A binder for this site has to cover a largely nonpolar patch on neighboring helices while accommodating the arginines, tyrosine and exposed backbone around it. Burying nonpolar surface is usually favorable, but burying a polar group without a partner is costly. The target is a four helix bundle protein from Labilithrix luteola, and the binder is a nanobody. All structures and outcomes here come from computational prediction and may not describe real binding.

Target sequence: MLIKELAPIAEAIGRHDADLARQLRRAMSSVPLNVSEGAAQRGARRNSHYSIALGSAREALSALRTAAAWGYVPEPSADIIDRFDKVTATLYVIAQR

Starting nanobody: QVQLQESGGGLVQAGGSLRLSCAASGSVSSLNEVTWYRQAPGKQREWVATMHSEDIEFYASSVEGRFTLSRDNAKNTVYLQMNSLKPEDTAVYYCNLPYGSSGYWGQGTQVTVSS

The predicted pose of the binder on its target:
Amino acid sequence: MLIKELAPIAEAIGRHDADLARQLRRAMSSVPLNVSEGAAQRGARRNSHYSIALGSAREALSALRTAAAWGYVPEPSADIIDRFDKVTATLYVIAQR
Amino acid sequence: QVQLQESGGGLVQAGGSLRLSCAASGSVSSLNEVTWYRQAPGKQREWVATMHSEDIEFYASSVEGRFTLSRDNAKNTVYLQMNSLKPEDTAVYYCNLPYGSSGYWGQGTQVTVSS
């Protein structure tokens, strides 16, 4: 569960930069919300929702890396990066259908 | 074509656990995407969770951390492990495969969580 793993990290970011933490939380929430919409759709509407989910996952990772670059949190673990890579690869394949 | 059968529902006390199964039969080569929905009396059907290939999973916020998807490809079955159940989880649970015009649906399995 990527959101559960990131919740304490988002809290730690928020102690330094509330806006960046909010951006991370919003992007992470947008992923499953768009998956829920895309799962109920077909064709171009499905692809559109999965494209938004993909973009949101990429935004979340960028926010996390930005927070690490500012020193608010450690660099994301290899396991977290691998999970993001798998999620984005899966969403990319679905969105291109 | 494809037939889906949900099972594993029942009556459980709050805080308890249940494991639902979604078994697929017929012309099914693999379960690459399975979605669980639930519907409580008088309410709209609500998305619960979706599993994709490579066990990439997404959950509704109301169940995140309490519900877990898993898969047994040899049995063409997806499971929904439901822990820390609450009375508001009471509903008929349906699994869905998104193949075809509106996908394939099972008949549902009743989950009742008593306080």

Numbering runs sequentially along each chain, rather than by an antibody scheme. At the start, the binder's CDR2 residues H52, I56 and F58 lie against the helices, and E33 in CDR1 forms a salt bridge with target R46. At each step, a script mutates the best design so far, called the parent sequence. Mutations always refer to the binder.

## Step 1: T50W+E57W

Both positions lie in CDR2. Binder T50 grazes target V35 and A39, and binder E57 grazes target M1. Introducing T50W+E57W is predicted to lower binding sharply, so the parent sequence stays.

The variant has no reliable pose from which to read contacts. Tryptophan may be too large for the space at position 50, but the two mutations cannot be judged separately.

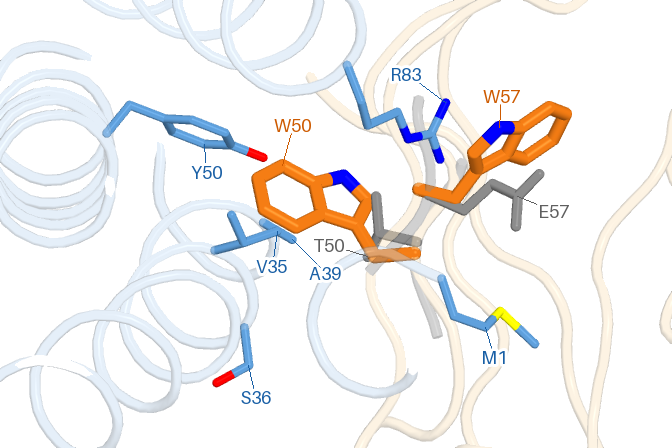
T50W+E57W laid onto the parent's pose near target M1, V35, A39 and Y50, with old side chains in gray, new ones in orange and target residues in blue. Dashes in these pictures mark polar contacts in a single prediction; the description keeps to bonds found in a majority of the models.

## Step 2: N32D+H52F

Binder N32, in CDR1, has no stable contact. Binder H52 hydrogen bonds to target Y50 and rests against Y50 and I94. Against the parent sequence, N32D+H52F likely wins on predicted binding, and both mutations are carried forward.

F52 packs against target V35, Y50, T90 and I94, while D32 brushes I94 and R97. Binder E33 now packs against and hydrogen bonds to target Y50, and framework Y37 bonds to the backbone of target A39. In exchange, binder W47 loses target P32, and binder F58 loses V87 and L91. A nonpolar ring plausibly suits this patch better than histidine, with E33 taking over the polar role, although D32 may also contribute.

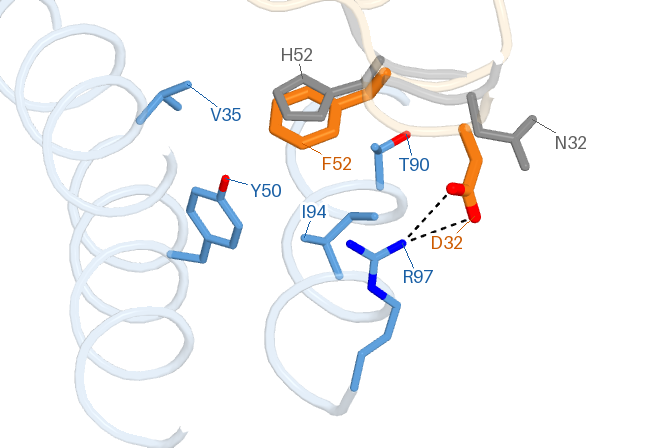
N32D+H52F with target V35, Y50, T90, I94 and R97.

## Step 3: F52L+S101A

Binder F52 spans target V35, Y50, T90 and I94, while S101 in CDR3 only skims target R42. In simulations of the complex, the F52L+S101A variant is predicted to bind less favorably than the parent sequence and is set aside.

L52 keeps target T90 and I94 but loses V35 and Y50, and A101 has no lasting contact. Leucine is nonpolar too, but it seems to lack the reach of the ring. Some of the loss could come from S101A.

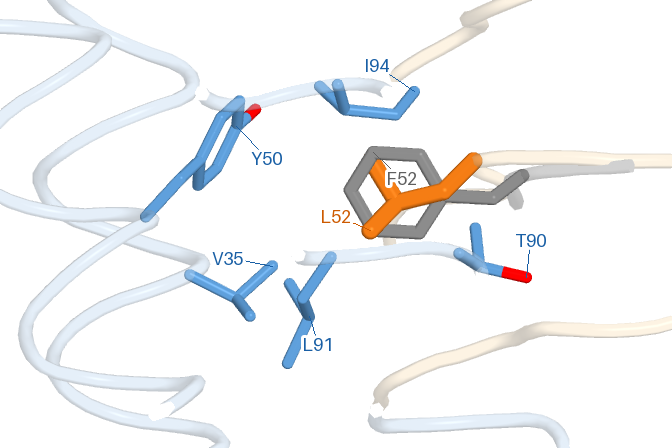
F52L with target V35, Y50, T90, L91 and I94.

## Step 4: G100F+S101Q

Binder G100 and S101, both in CDR3, make only glancing contact with target R42. With G100F+S101Q present, the binder's hold on the target is expected to loosen, so the parent sequence is kept.

Neither new residue settles against the target. Glycine permits backbone shapes that other residues disfavor, so its removal may disturb the loop, though the contacts offer little explanation.

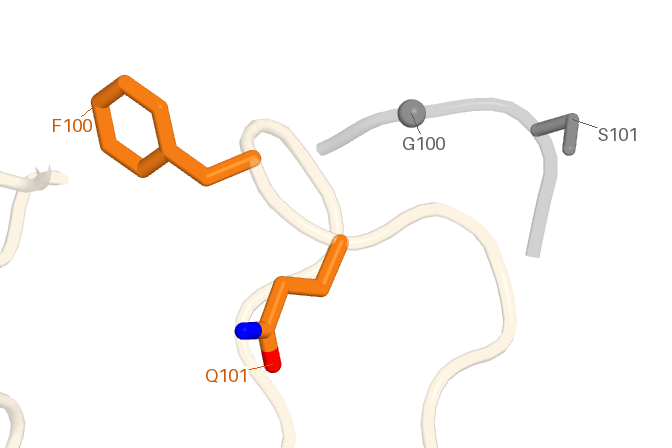
G100F+S101Q, with the old binder laid onto the new pose and no target residue close enough to be drawn.

## Step 5: Y59F+P98Y

Binder Y59 in CDR2 rests on target M1, and P98 in CDR3 rests on target R46. After Y59F+P98Y, the predicted affinity is higher, and this variant becomes the parent sequence.

Y98 still packs against R46, whereas F59 no longer holds M1. Framework E64 trades its packing on M1 for a hydrogen bond to that residue's backbone. An aromatic ring can lie favorably against arginine, which may help, but the gain belongs to the pair.

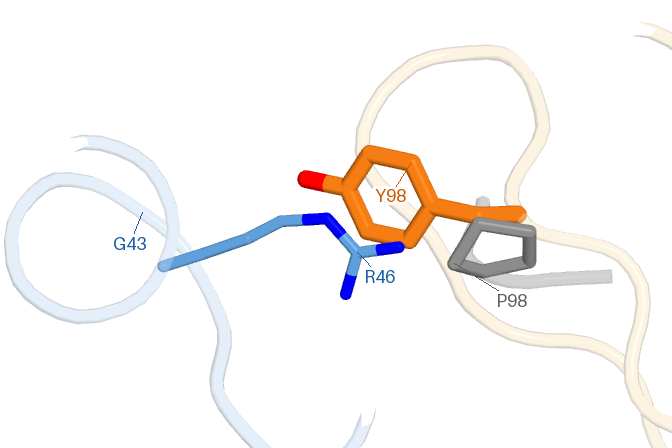
P98Y with target G43 and R46.

## Step 6: T50I+Y98Q

Binder T50 now packs against target V35, and Y98 against target R46. Introducing T50I+Y98Q is expected to lower binding considerably, and neither mutation is kept.

I50 only grazes target V35, A39 and Y50, while Q98 leaves R46 and brushes R42. Binder E64 reverts from hydrogen bonding to packing at target M1. Both mutated positions lose a firm contact, so either could be responsible. Notice that a more hydrophobic side chain does not automatically pack better.

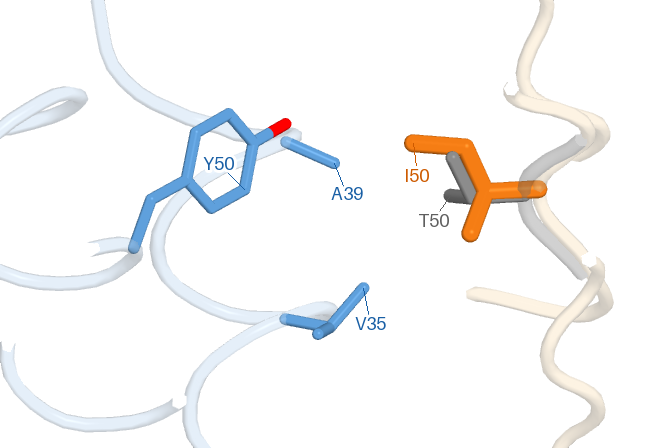
T50I with target V35, A39 and Y50.

## Step 7: D55E+F58Y

In CDR2, binder D55 lightly touches target K86, and F58 lies against target V31, P32 and V35. Compared with the parent sequence, D55E+F58Y likely loses by a wide margin on predicted binding and is dropped.

E55 and Y58 touch the same residues as their predecessors, so the contacts do not explain the loss. One possibility is that the tyrosine hydroxyl is poorly accommodated among nonpolar side chains, but this step cannot separate that from the longer acid at position 55.

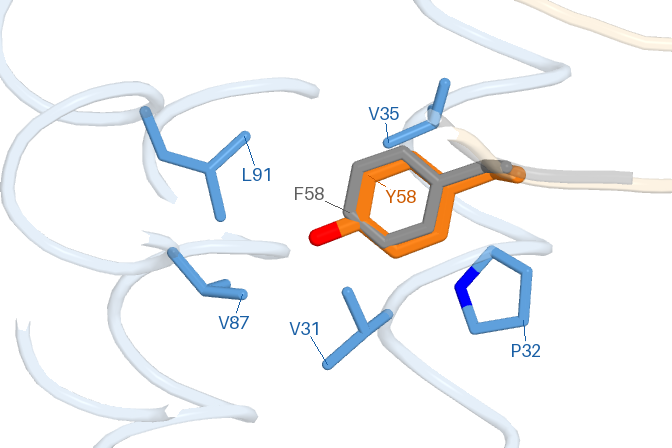
F58Y with target V31, P32, V35, V87 and L91.

## Step 8: S102G

Binder S102 in CDR3 just reaches target R42. In simulations, the S102G variant is expected to bind about as favorably as the parent sequence, which stays in place.

G102 has no stable contact with the target. The serine side chain apparently contributes little, as one might expect at the edge of an interface.

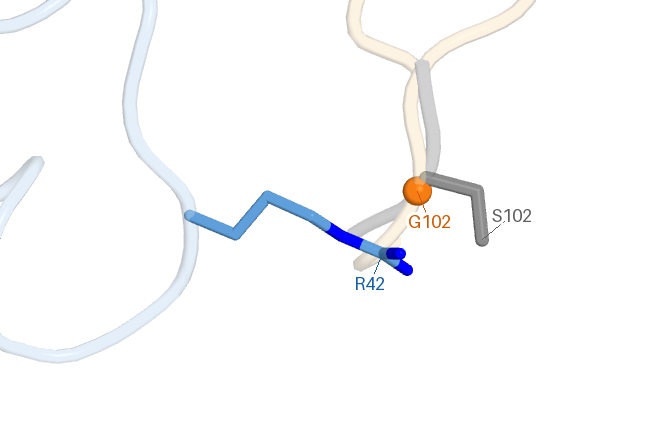
S102G with target R42.

## Step 9: Y98W+G103A

Binder Y98 lies against target R46, and G103 in CDR3 skims target R42. With Y98W+G103A present, the binder's predicted grip holds roughly steady, and the parent sequence is unchanged.

W98 packs against R46 as tyrosine does, and A103 makes no lasting contact. Position 98 seems to have room for a larger ring, with no evident reward for it.

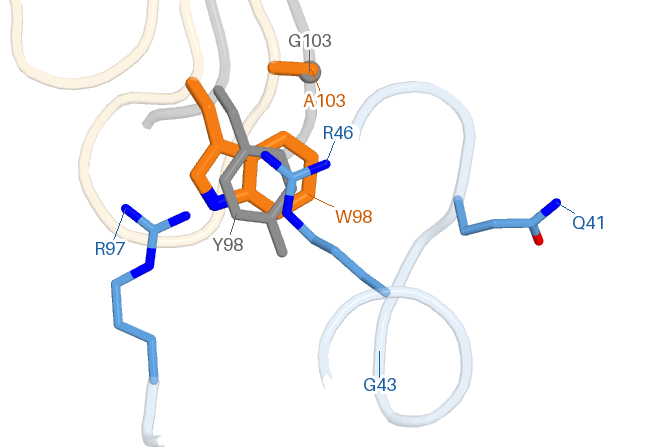
Y98W+G103A with target Q41, G43, R46 and R97.

## Step 10: F58Y

This mutation now comes alone, adding a hydroxyl to the binder ring that covers target V31, P32 and V35. After F58Y, the computed affinity is much lower, so phenylalanine stays.

Y58 keeps the same neighbors, and binder E64 loses its hydrogen bond to target M1. That bond survives in step 7, so it is unlikely to be the shared cause. F58Y alone is enough for a large predicted loss, perhaps because its hydroxyl crowds the site or is shielded from water without finding a partner.

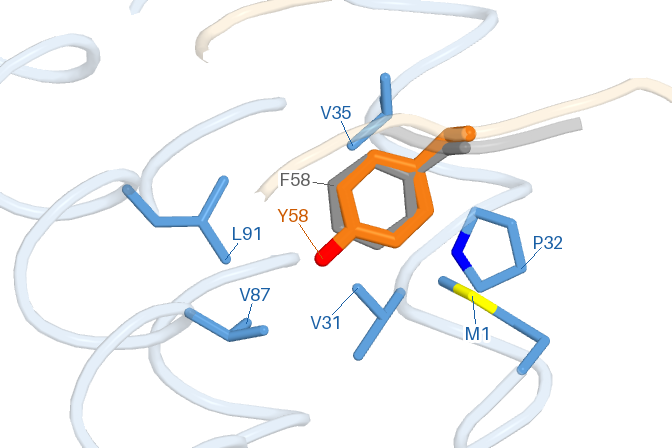
F58Y with target M1, V31, P32, V35, V87 and L91.

## Step 11: F52V

Binder F52 bridges target V35 and Y50 on one side and T90 and I94 on the other. Introducing F52V is predicted to weaken binding greatly, and the mutation is discarded.

Like leucine, V52 retains only T90 and I94. Elsewhere, binder D32 packs against target R97, and binder F59 and E64 against target M1, with E64 losing its hydrogen bond. These contacts do not compensate. This single mutation supports the idea that position 52 needs enough reach to span the patch.

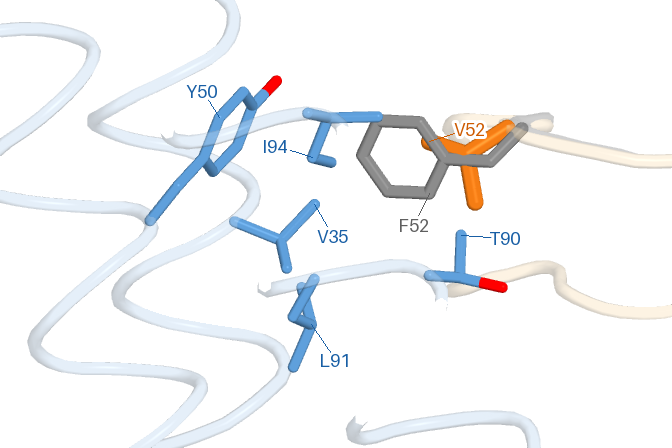
F52V with target V35, Y50, T90, L91 and I94.

## Step 12: T35N+S101L

Binder T35 in CDR1 grazes target A39, and S101 grazes target R42. Against the parent sequence, T35N+S101L likely loses on predicted binding and is not carried forward.

Both new residues keep those faint contacts, while binder E64 again swaps its hydrogen bond at target M1 for packing. Such small differences leave the cause unclear.

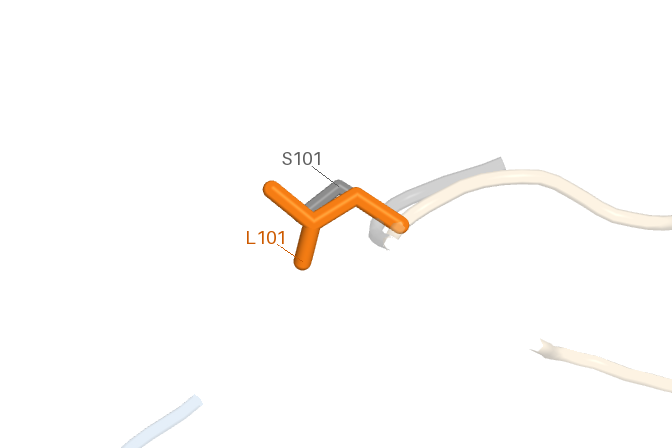
S101L, with no target residue close enough to be drawn.

## Step 13: Y98K

Binder Y98 contacts the target by packing against R46. In simulations, the Y98K variant is predicted to bind more favorably than the parent sequence and replaces it.

K98 still packs against R46 and adds a hydrogen bond to the backbone of target A39. Binder F52 also gains target L91. Lysine beside arginine looks unpromising by charge alone, but its hydrocarbon stem can supply the packing while its amino group reaches a backbone carbonyl. That combination, not seen with proline, tyrosine, tryptophan or glutamine here, probably explains the gain.

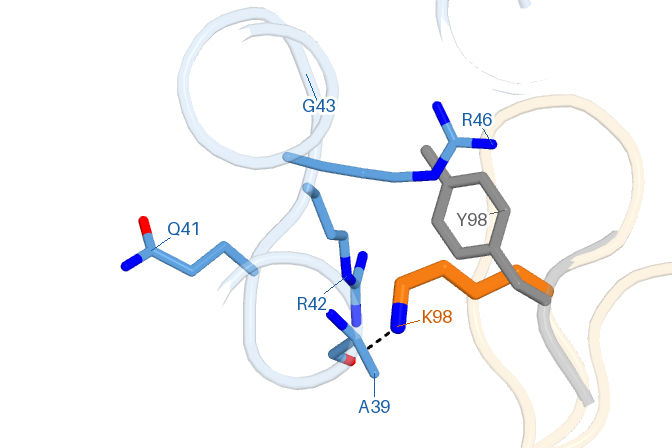
Y98K with target A39, Q41, R42, G43 and R46.

## Step 14: I56F+F58T

Binder I56 sits against target K86, V87 and T90, and F58 against target V31, P32 and V35. With I56F+F58T present, the binder's hold is expected to loosen severely, so the parent sequence remains.

No trustworthy pose emerges. Enlarging one nonpolar anchor while making the other small and polar may spoil the fit across the helices, though their separate effects are unknown.

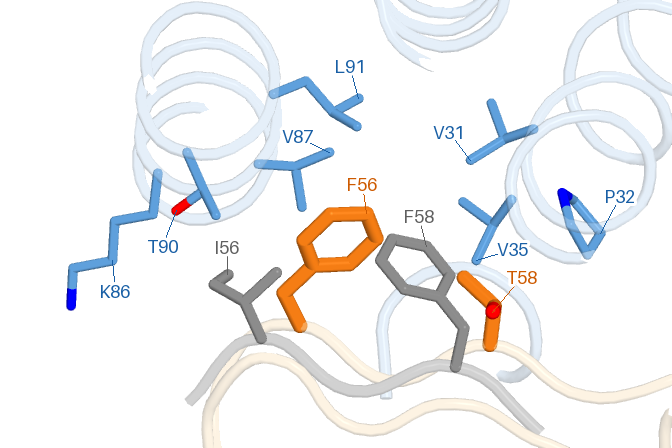
I56F+F58T with target V31, P32, V35, K86, V87, T90 and L91.

## Step 15: E33W+T35V

Binder E33 forms the salt bridge with target R46, and both hydrogen bonds to and packs against target Y50. Binder T35 now rests on target A39. After E33W+T35V, the predicted affinity is far lower, and the pair is rejected.

The variant cannot be placed with confidence. Tryptophan is bulky and cannot form the salt bridge, making it the likelier culprit, but T35V is not tested alone.

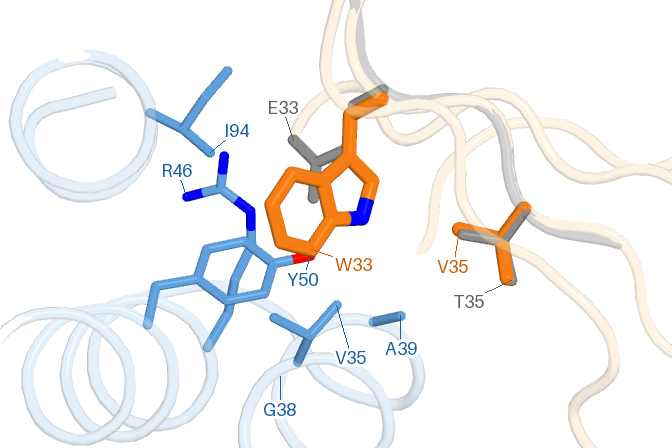
E33W+T35V laid onto the parent's pose near target V35, A39, R46 and Y50.

## Step 16: F52Y

Binder F52 is surrounded by target V35, Y50, T90, L91 and I94. Introducing F52Y is predicted to lower binding drastically, so F52 is retained.

A single added hydroxyl leaves the complex without a dependable pose. Together with the leucine and valine variants, this suggests a snug pocket that smaller side chains underfill and that has no room or partner for a polar tip.

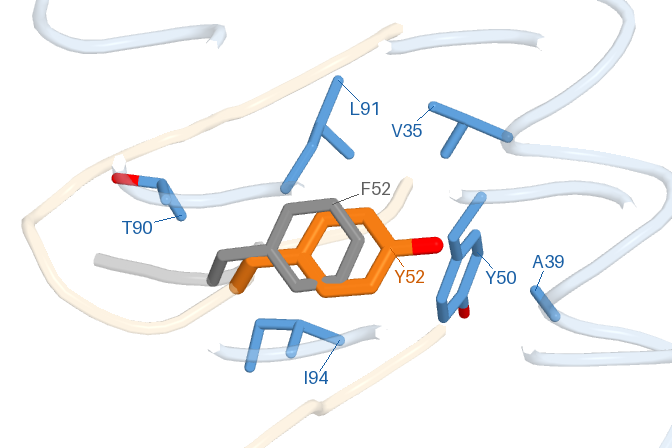
F52Y laid onto the parent's pose near target V35, Y50, T90, L91 and I94.

## Step 17: T50Y+G103E

Binder T50 packs against target V35, and G103 skims target R42. Against the parent sequence, T50Y+G103E likely loses heavily on predicted binding and is set aside.

There is no credible pose to inspect. Tryptophan, isoleucine and tyrosine at binder position 50 all accompany large losses, consistent with limited space, although each comes with a second mutation.

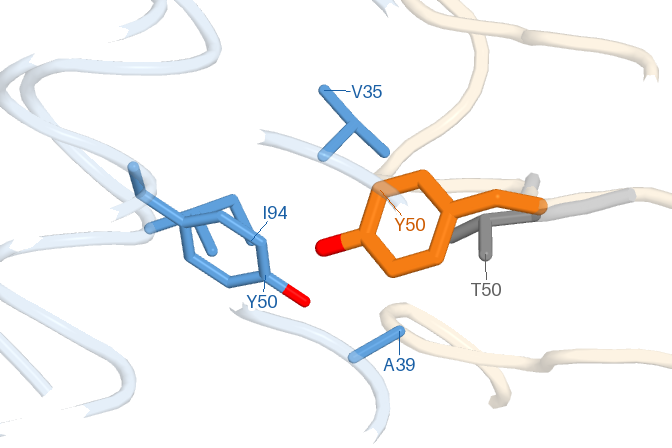
T50Y laid onto the parent's pose near target V35, A39, Y50 and I94.

## What this target wants

The best design overall comes from step 13 and carries N32D+H52F+Y59F+P98K. It is predicted to bind far better than the starting nanobody, with a confidently modelled interface.

Final nanobody: QVQLQESGGGLVQAGGSLRLSCAASGSVSSLDEVTWYRQAPGKQREWVATMFSEDIEFFASSVEGRFTLSRDNAKNTVYLQMNSLKPEDTAVYYCNLKYGSSGYWGQGTQVTVSS

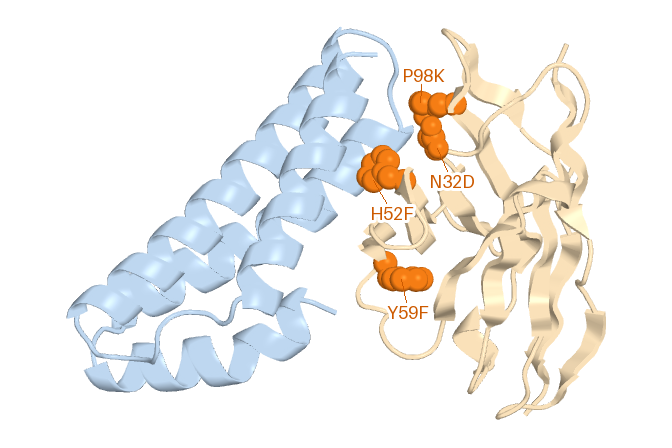
The whole final complex, with the target in pale blue, the binder in pale orange and the side chains that differ from the start as orange spheres.

The predictions favor a closely fitted nonpolar center supplied by CDR2. Binder position 52 does best with phenylalanine, spanning target V35, Y50, T90, L91 and I94, and position 58 prefers phenylalanine to tyrosine over target V31, P32 and V35. Beside them, binder I56 covers target K86, V87 and T90, and the small T50 fits against V35, though the evidence for these two comes only from paired mutations.

Around that center, the predictions favor polar groups with definite partners. Binder E33 engages target R46 and Y50, and D32 forms a salt bridge with target R97 in the final model. Position 98 does best with lysine, which packs against R46 and joins binder Y37 in hydrogen bonding to the backbone of target A39.

The clearest things to avoid are an added hydroxyl at binder position 52 or 58 and a small side chain at 52. Extra bulk at 50 and replacement of E33 also look risky, while the changes tried at CDR3 positions 100 to 103 show no predicted benefit.